Substitutions in a minibinder against a Flavobacteriales DinB-like protein

The target was a DinB-like domain-containing protein from Flavobacteriales, or possibly one domain of it: MKEVFVLYRKLRERQLKLLNSFTPEELAIIPAGFKNNILWNLAHCVVTQQLYCYGNSGLPTHISAEFTERYRKGTVPDGHIPTQEEINEVKTLLISTVTQLETDYNEGIFQHYNHYVTGIEYELNNIEEAIYFNISHEGVHLGSVLALKCAISQHKRA

The starting design was a minibinder of 63 residues: DEFSDALSPKERSVFAGFQSVKRIRIDGKDFVLFEDKDGDFLVVLAPFAELFMEGLPPNLKLQ

The predicted pose of the binder on its target:
């Protein structure tokens, strides 16, 4: 799993770099044809990792219930421009949650996993499968961020 | 599903800017790495790679 965590840290570092490259206003834009914004996509990756890795292992998550309810699957942004506090929370969690996951994995705290069938019918039976799935899921949402970045740039030029 | 919020036809069009697609093996597990010219990347488990292949330039092949 050492190489898997190298990949996961690189993915999260890239997400953080992208987050840092936008203004609070840009993070909140939902362009025509999109369901959500850049901030939502990045925070959603944090929530899903925590639910699939810790929640399905019967362990407490490292995020608040409020953060979970704000960005979990099925939510949509309400159009408000995020405060610096909200942005800083996501910046911190992008790095801390992958760091903590690697530490906890290496310490062997994931003793059991509740069998879970994802909405795309991919089955999760252990923590390793949850980690592989979450890397892929976060890759998909990174694609959305790149598309949002492109749409926002085009909007500004018009 | 977990991908429905992220895989609209509009989002897939951004993949026309990708310049490399290669299979990578990590801990015995197959992934596909997509990279663009700016160093932005995404990586997915190999079974999920087909979701992105239609958006790639026609001459770009999995290596």
């Amino acid at each position: 799993m050492k190489e898997v965590f190298v990949l996961y840290r690189k993915l999260r570092e890239r997400q953080l770099k992208l987050l840092n490259s936008f203004t609070p206003e840009e993070l909140a834009i939902i362009p025509a044809g999109f369901k959500n914004n850049i901030l939502w996509n990045l925070a959603h990756c944090v929530v899903t990792q925590q639910l699939y890795c810790y929640g399905n292992s019967g362990l407490p998550t490292h995020i608040s219930a409020e953060f979970t309810e704000r960005y979990r699957k099925g939510t949509v942004p309400d159009g408000h421009i995020p405060t610096q506090e909200e942005i800083n929370e996501v910046k911190t969690l992008l790095i801390s949650t992958v760091t903590q996951l690697e530490t906890d994995y290496n310490e062997g705290i994931f003793q059991h996993y509740n069998h879970y069938v994802t909405g795309i019918e991919y089955e999760l039976n252990n923590i390793e499968e949850a980690i592989y799935f979450n890397i892929s899921h976060e890759g998909v949402h990174l694609g959305s961020v790149l598309a949002l970045k492109c749409a926002i740039s085009q909007h500004k030029r018009a | 599903d977990e991908f429905s919020d992220a895989l609209s036809p509009k989002e897939r069009s951004v993949f026309a800017g990708f310049q490399s697609v290669k299979r990578i093996r990590i801990d015995g597990k197959d992934f596909v790495l997509f990279e663009d010219k700016d160093g932005d990347f995404l990586v997915v488990l190999a079974p999920f790679a087909e979701l992105f292949m239609e958006g790639l330039p026609p001459n770009l092949k999995l290596q």

The site was mostly helical. Target residues Y132 to K149 ran through it, flanked by the N-terminal helix carrying L7 and R14 and by loops around F34 and I120. The binder covered this surface with strands, short helices and its own N terminus. All structures and outcomes described here were computed, and none was measured in an experiment.

Binding was first evaluated for G17D, which hurt the predicted interaction. Neither glycine nor aspartate at this position in the binder's second helix made a lasting contact with the target. Elsewhere, binder I26 lost target L7 and binder D27 approached the like-charged target E3, but nothing local explained the result. The starting design remained the running best.

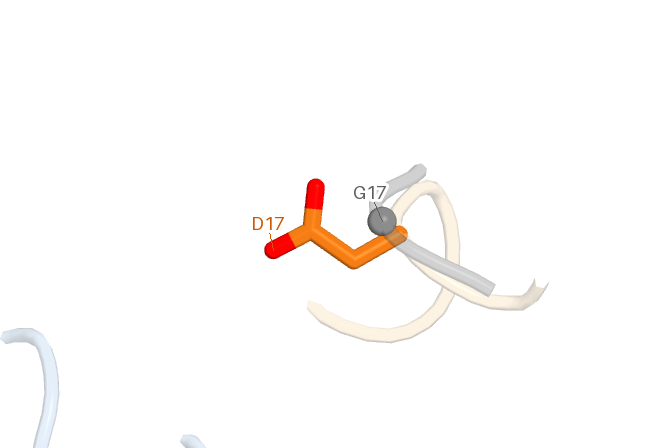
G17D, with no target residue near enough to draw; close-ups show the old side chain in gray, the new one in orange and target residues in blue. Throughout, dashed lines are the polar contacts of just the one model drawn; the text goes by what most predictions agree on, which may be fewer bonds.

The I26W form was predicted to grip the target far less tightly. In the binder's first strand, I26 had rested against target E3, V4 and L7. With tryptophan the binder could not be placed reliably, which suggested too little room for an indole beside that helix.

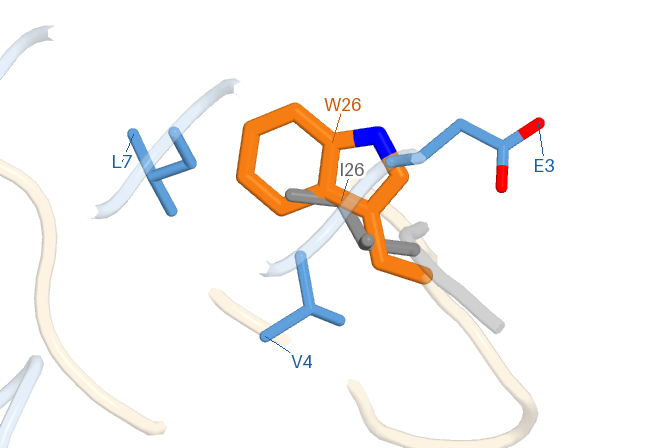
I26W beside target E3, V4 and L7.

With I26V, the modelled association seemed to improve. Valine kept target E3 and V4 but gave up L7, while binder F31 gained target I135. A smaller branched side chain may have let the sheet settle more comfortably, consistent with the tryptophan result. This candidate became the running best.

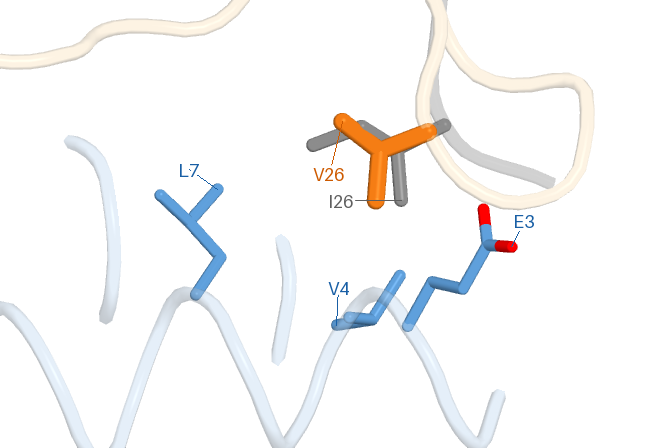
I26V beside target E3, V4 and L7.

Adding E11G and V43I together helped predicted binding. In the second helix, binder E11 had touched target F34, S144 and A147 and hydrogen-bonded to S144, whereas glycine only grazed A147. In the third strand, isoleucine retained valine's contact with target L7 and offered it more hydrophobic surface. Either better packing or removal of a partly buried charge could have helped, and this candidate could not separate them. Both substitutions were carried forward.

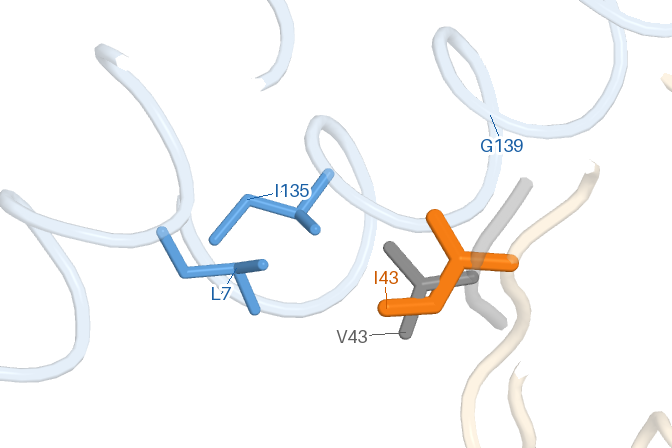
V43I with target L7, I135 and G139.

The F52L form had a much weaker computed grip and was dropped. F52, in the binder's third helix, had lain against target V140, while leucine found no stable partner. The longer reach of the aromatic ring was probably needed to cover that valine.

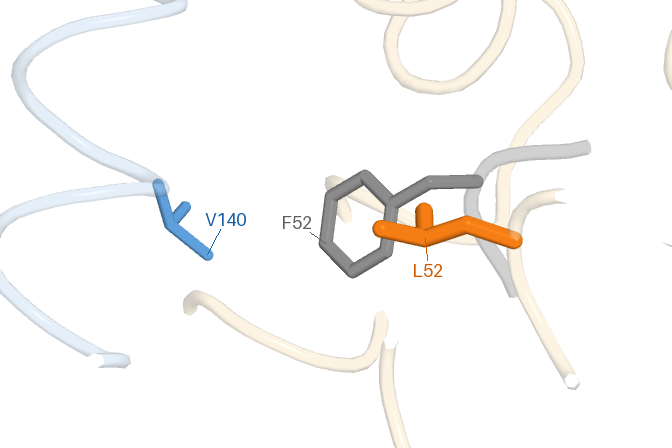
F52L with target V140.

With K29R, the predicted association deteriorated sharply. Both side chains lay against target Y132 from the second strand, but with arginine, binder F31 lost target L7 and I135, and binder F41 lost target L142. The broader guanidinium group may have shifted the sheet, at a cost that new third-strand contacts did not repay.

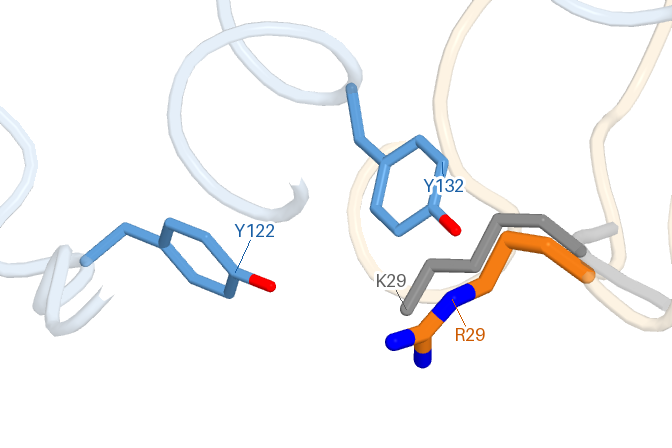
K29R with target Y122 and Y132.

The binder substitution K10L hurt predicted binding badly. Leucine met target G33 and F34 from the second helix just as lysine had, so the contacts offered little explanation. A flexible, charged side chain may better suit the exposed backbone of this loop.

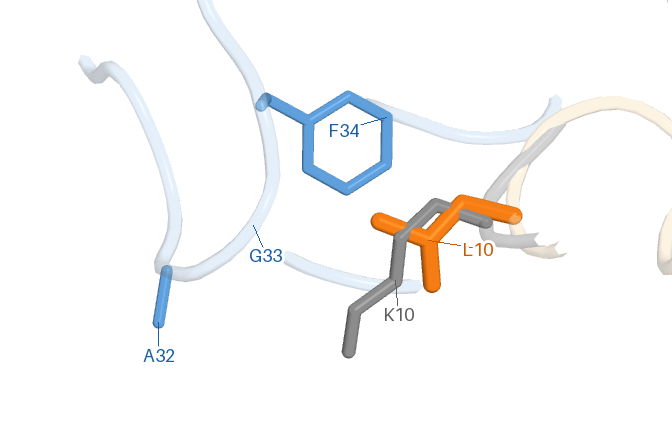
Binder K10L with target A32, G33 and F34.

The candidate carrying K29V and L45Y was expected to hold the target far less tightly. Valine still touched target Y132. In the third strand, tyrosine kept leucine's contact with Y132 and its backbone hydrogen bond to target S136, but traded packing against S136 for target Y122. Binder E2 also changed partners, losing its hydrogen bond to target Y52. Neither substitution could be blamed alone, and neither was kept.

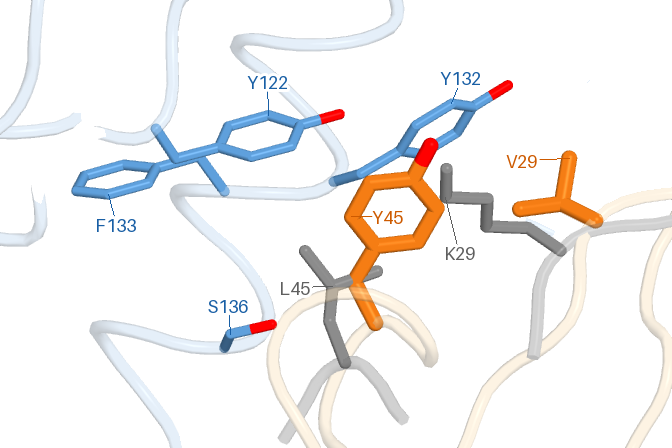
L45Y and K29V with target Y122, Y132, F133 and S136.

With F3V and F31H, the modelled association seemed to deteriorate greatly. F3 in the binder's first helix had covered target I120 and V140, and F31 in its second strand had bridged target L7 and I135. No dependable bound arrangement emerged afterwards. Shrinking one side chain and making the other polar plausibly weakened separate hydrophobic patches, in unknown proportions.

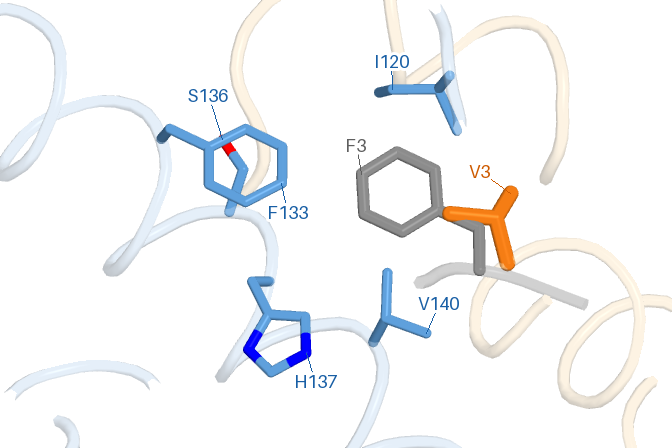
F3V with target I120, F133, S136, H137 and V140.

Binding was evaluated for I43N, which hurt it in the prediction. Asparagine formed a hydrogen bond to the backbone of target I135 but surrendered isoleucine's contact with target L7. The polar bond apparently did not make up for the lost packing, and isoleucine stayed.

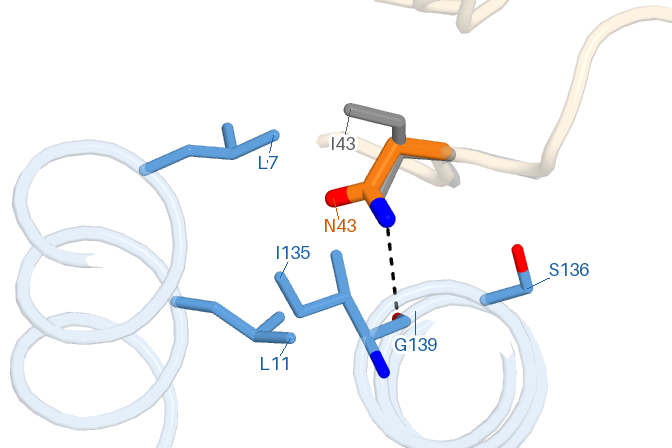
I43N with target L7, L11, I135, S136 and G139.

The V14A form was predicted to grip more tightly. Alanine, in the second helix, preserved valine's contacts with target L146 and A147. Meanwhile binder L42 reached target G143, and the backbone of binder D38 hydrogen-bonded to target R14. Trimming the side chain may have allowed a closer approach, and V14A joined the running best.

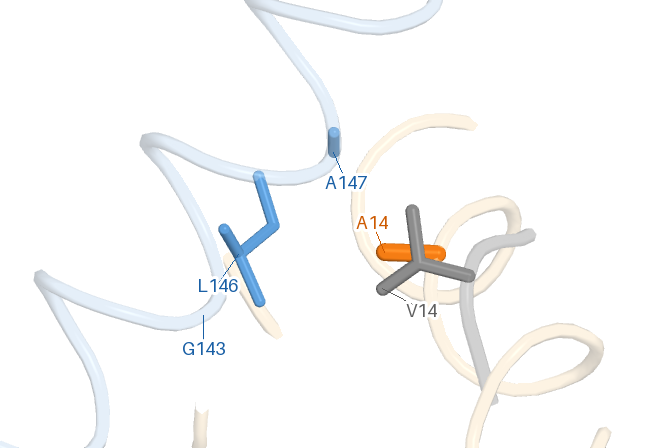
V14A with target G143, L146 and A147.

With I43T, the computed association became much poorer. Where isoleucine had packed against target L7, threonine only skimmed L7, I135, S136 and G139, and binder F31 lost L7 too. Threonine is also branched, so the likely problem was its shorter reach and polar hydroxyl.

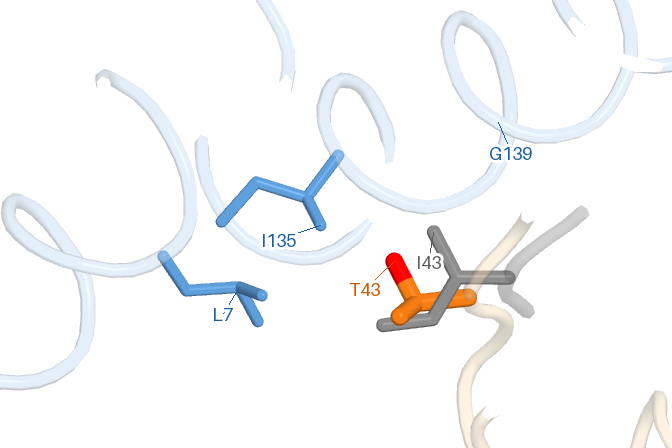
I43T with target L7, I135 and G139.

D40N did great harm to predicted binding. From the third strand, binder D40 had formed salt bridges with target R14 and K149. Asparagine retained the contact with target L146 but lost both bridges. Since the two side chains are almost the same size, charge was the likely difference.

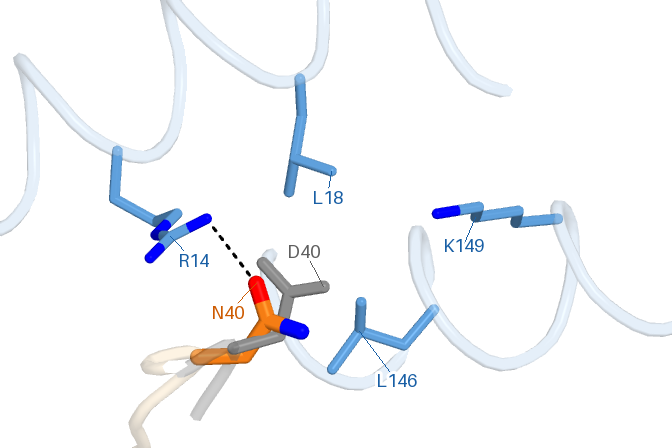
D40N with target R14, L18, L146 and K149.

The I43V form, which restored the original residue, held the target less tightly in the model. Valine lost target L7 and merely brushed I135, S136, G139 and V140. This isolated a benefit of isoleucine, at least in the current background, while leaving the contribution of E11G unknown. I43 was retained.

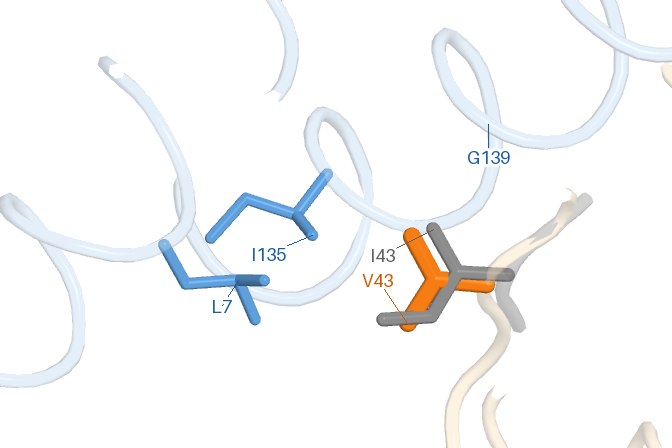
I43V with target L7, I135 and G139.

With F31W and L45R, the predicted association fell off steeply. Tryptophan met target Y132 instead of bridging L7 and I135. Arginine also touched Y132, but leucine's packing against target Y122 and S136 was gone, along with the backbone hydrogen bond to S136. Added bulk, added charge or both could have disturbed this largely hydrophobic surface.

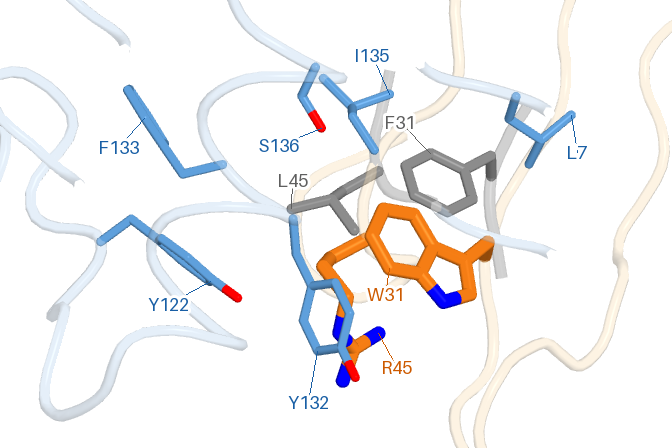
L45R and F31W with target L7, Y122, Y132, F133, I135 and S136.

Pairing D30E with D40N hurt computed binding severely. Binder position 30, in the second strand, had no persistent target contact with either acid, while N40 again lacked the salt bridges to target R14 and K149. D40N alone had been enough for a large loss, and D30E did not rescue it.

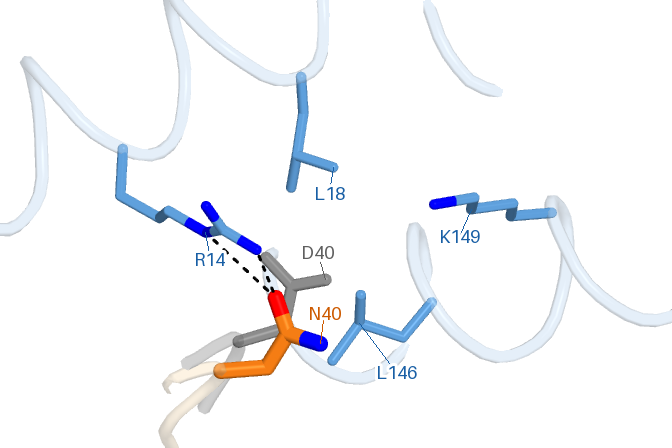
D40N with target R14, L18, L146 and K149.

The D27K form was predicted to grip far less tightly. From a binder loop, D27 had hydrogen-bonded to the backbone of target M1, K2, E3 and V4, whereas lysine only rested against M1. The start of a helix exposes backbone NH groups and a partial positive charge, so aspartate probably capped it in a way lysine could not.

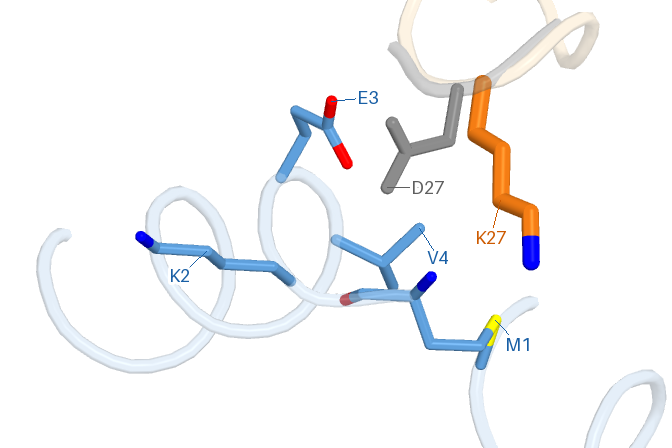
D27K with target M1, K2, E3 and V4.

The best design overall carried E11G, V14A, I26V and V43I, had a confidently modelled interface, and was predicted to bind far better than the start: DEFSDALSPKGRSAFAGFQSVKRIRVDGKDFVLFEDKDGDFLIVLAPFAELFMEGLPPNLKLQ

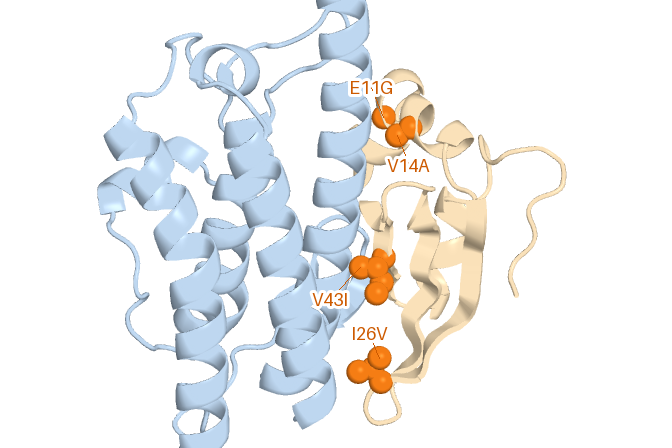
The final complex, with the target in pale blue, the binder in pale orange and side chains that differ from the start as orange spheres.

For this target, the predictions favored a closely fitted hydrophobic face. Binder I43 and F31 met target L7, binder F3 and F52 covered target V140, and binder L45 and F48 lay around target Y122 and S136. The evidence was clearest for isoleucine at 43 and phenylalanine at 52, since F3, F31 and L45 were changed only in pairs and F48 never was. Small side chains were preferred at binder positions 14 and 26, and glycine was accommodated at 11.

Around that face, the predictions favored aspartate at binder position 27 for the target's N-terminal backbone, aspartate at 40 for target R14 and K149, and lysines at binder positions 10 and 29. They argued against bulk at 26, shorter or polar residues at 43, loss of the ring at 52, and neutralizing D40 or reversing the charge of D27.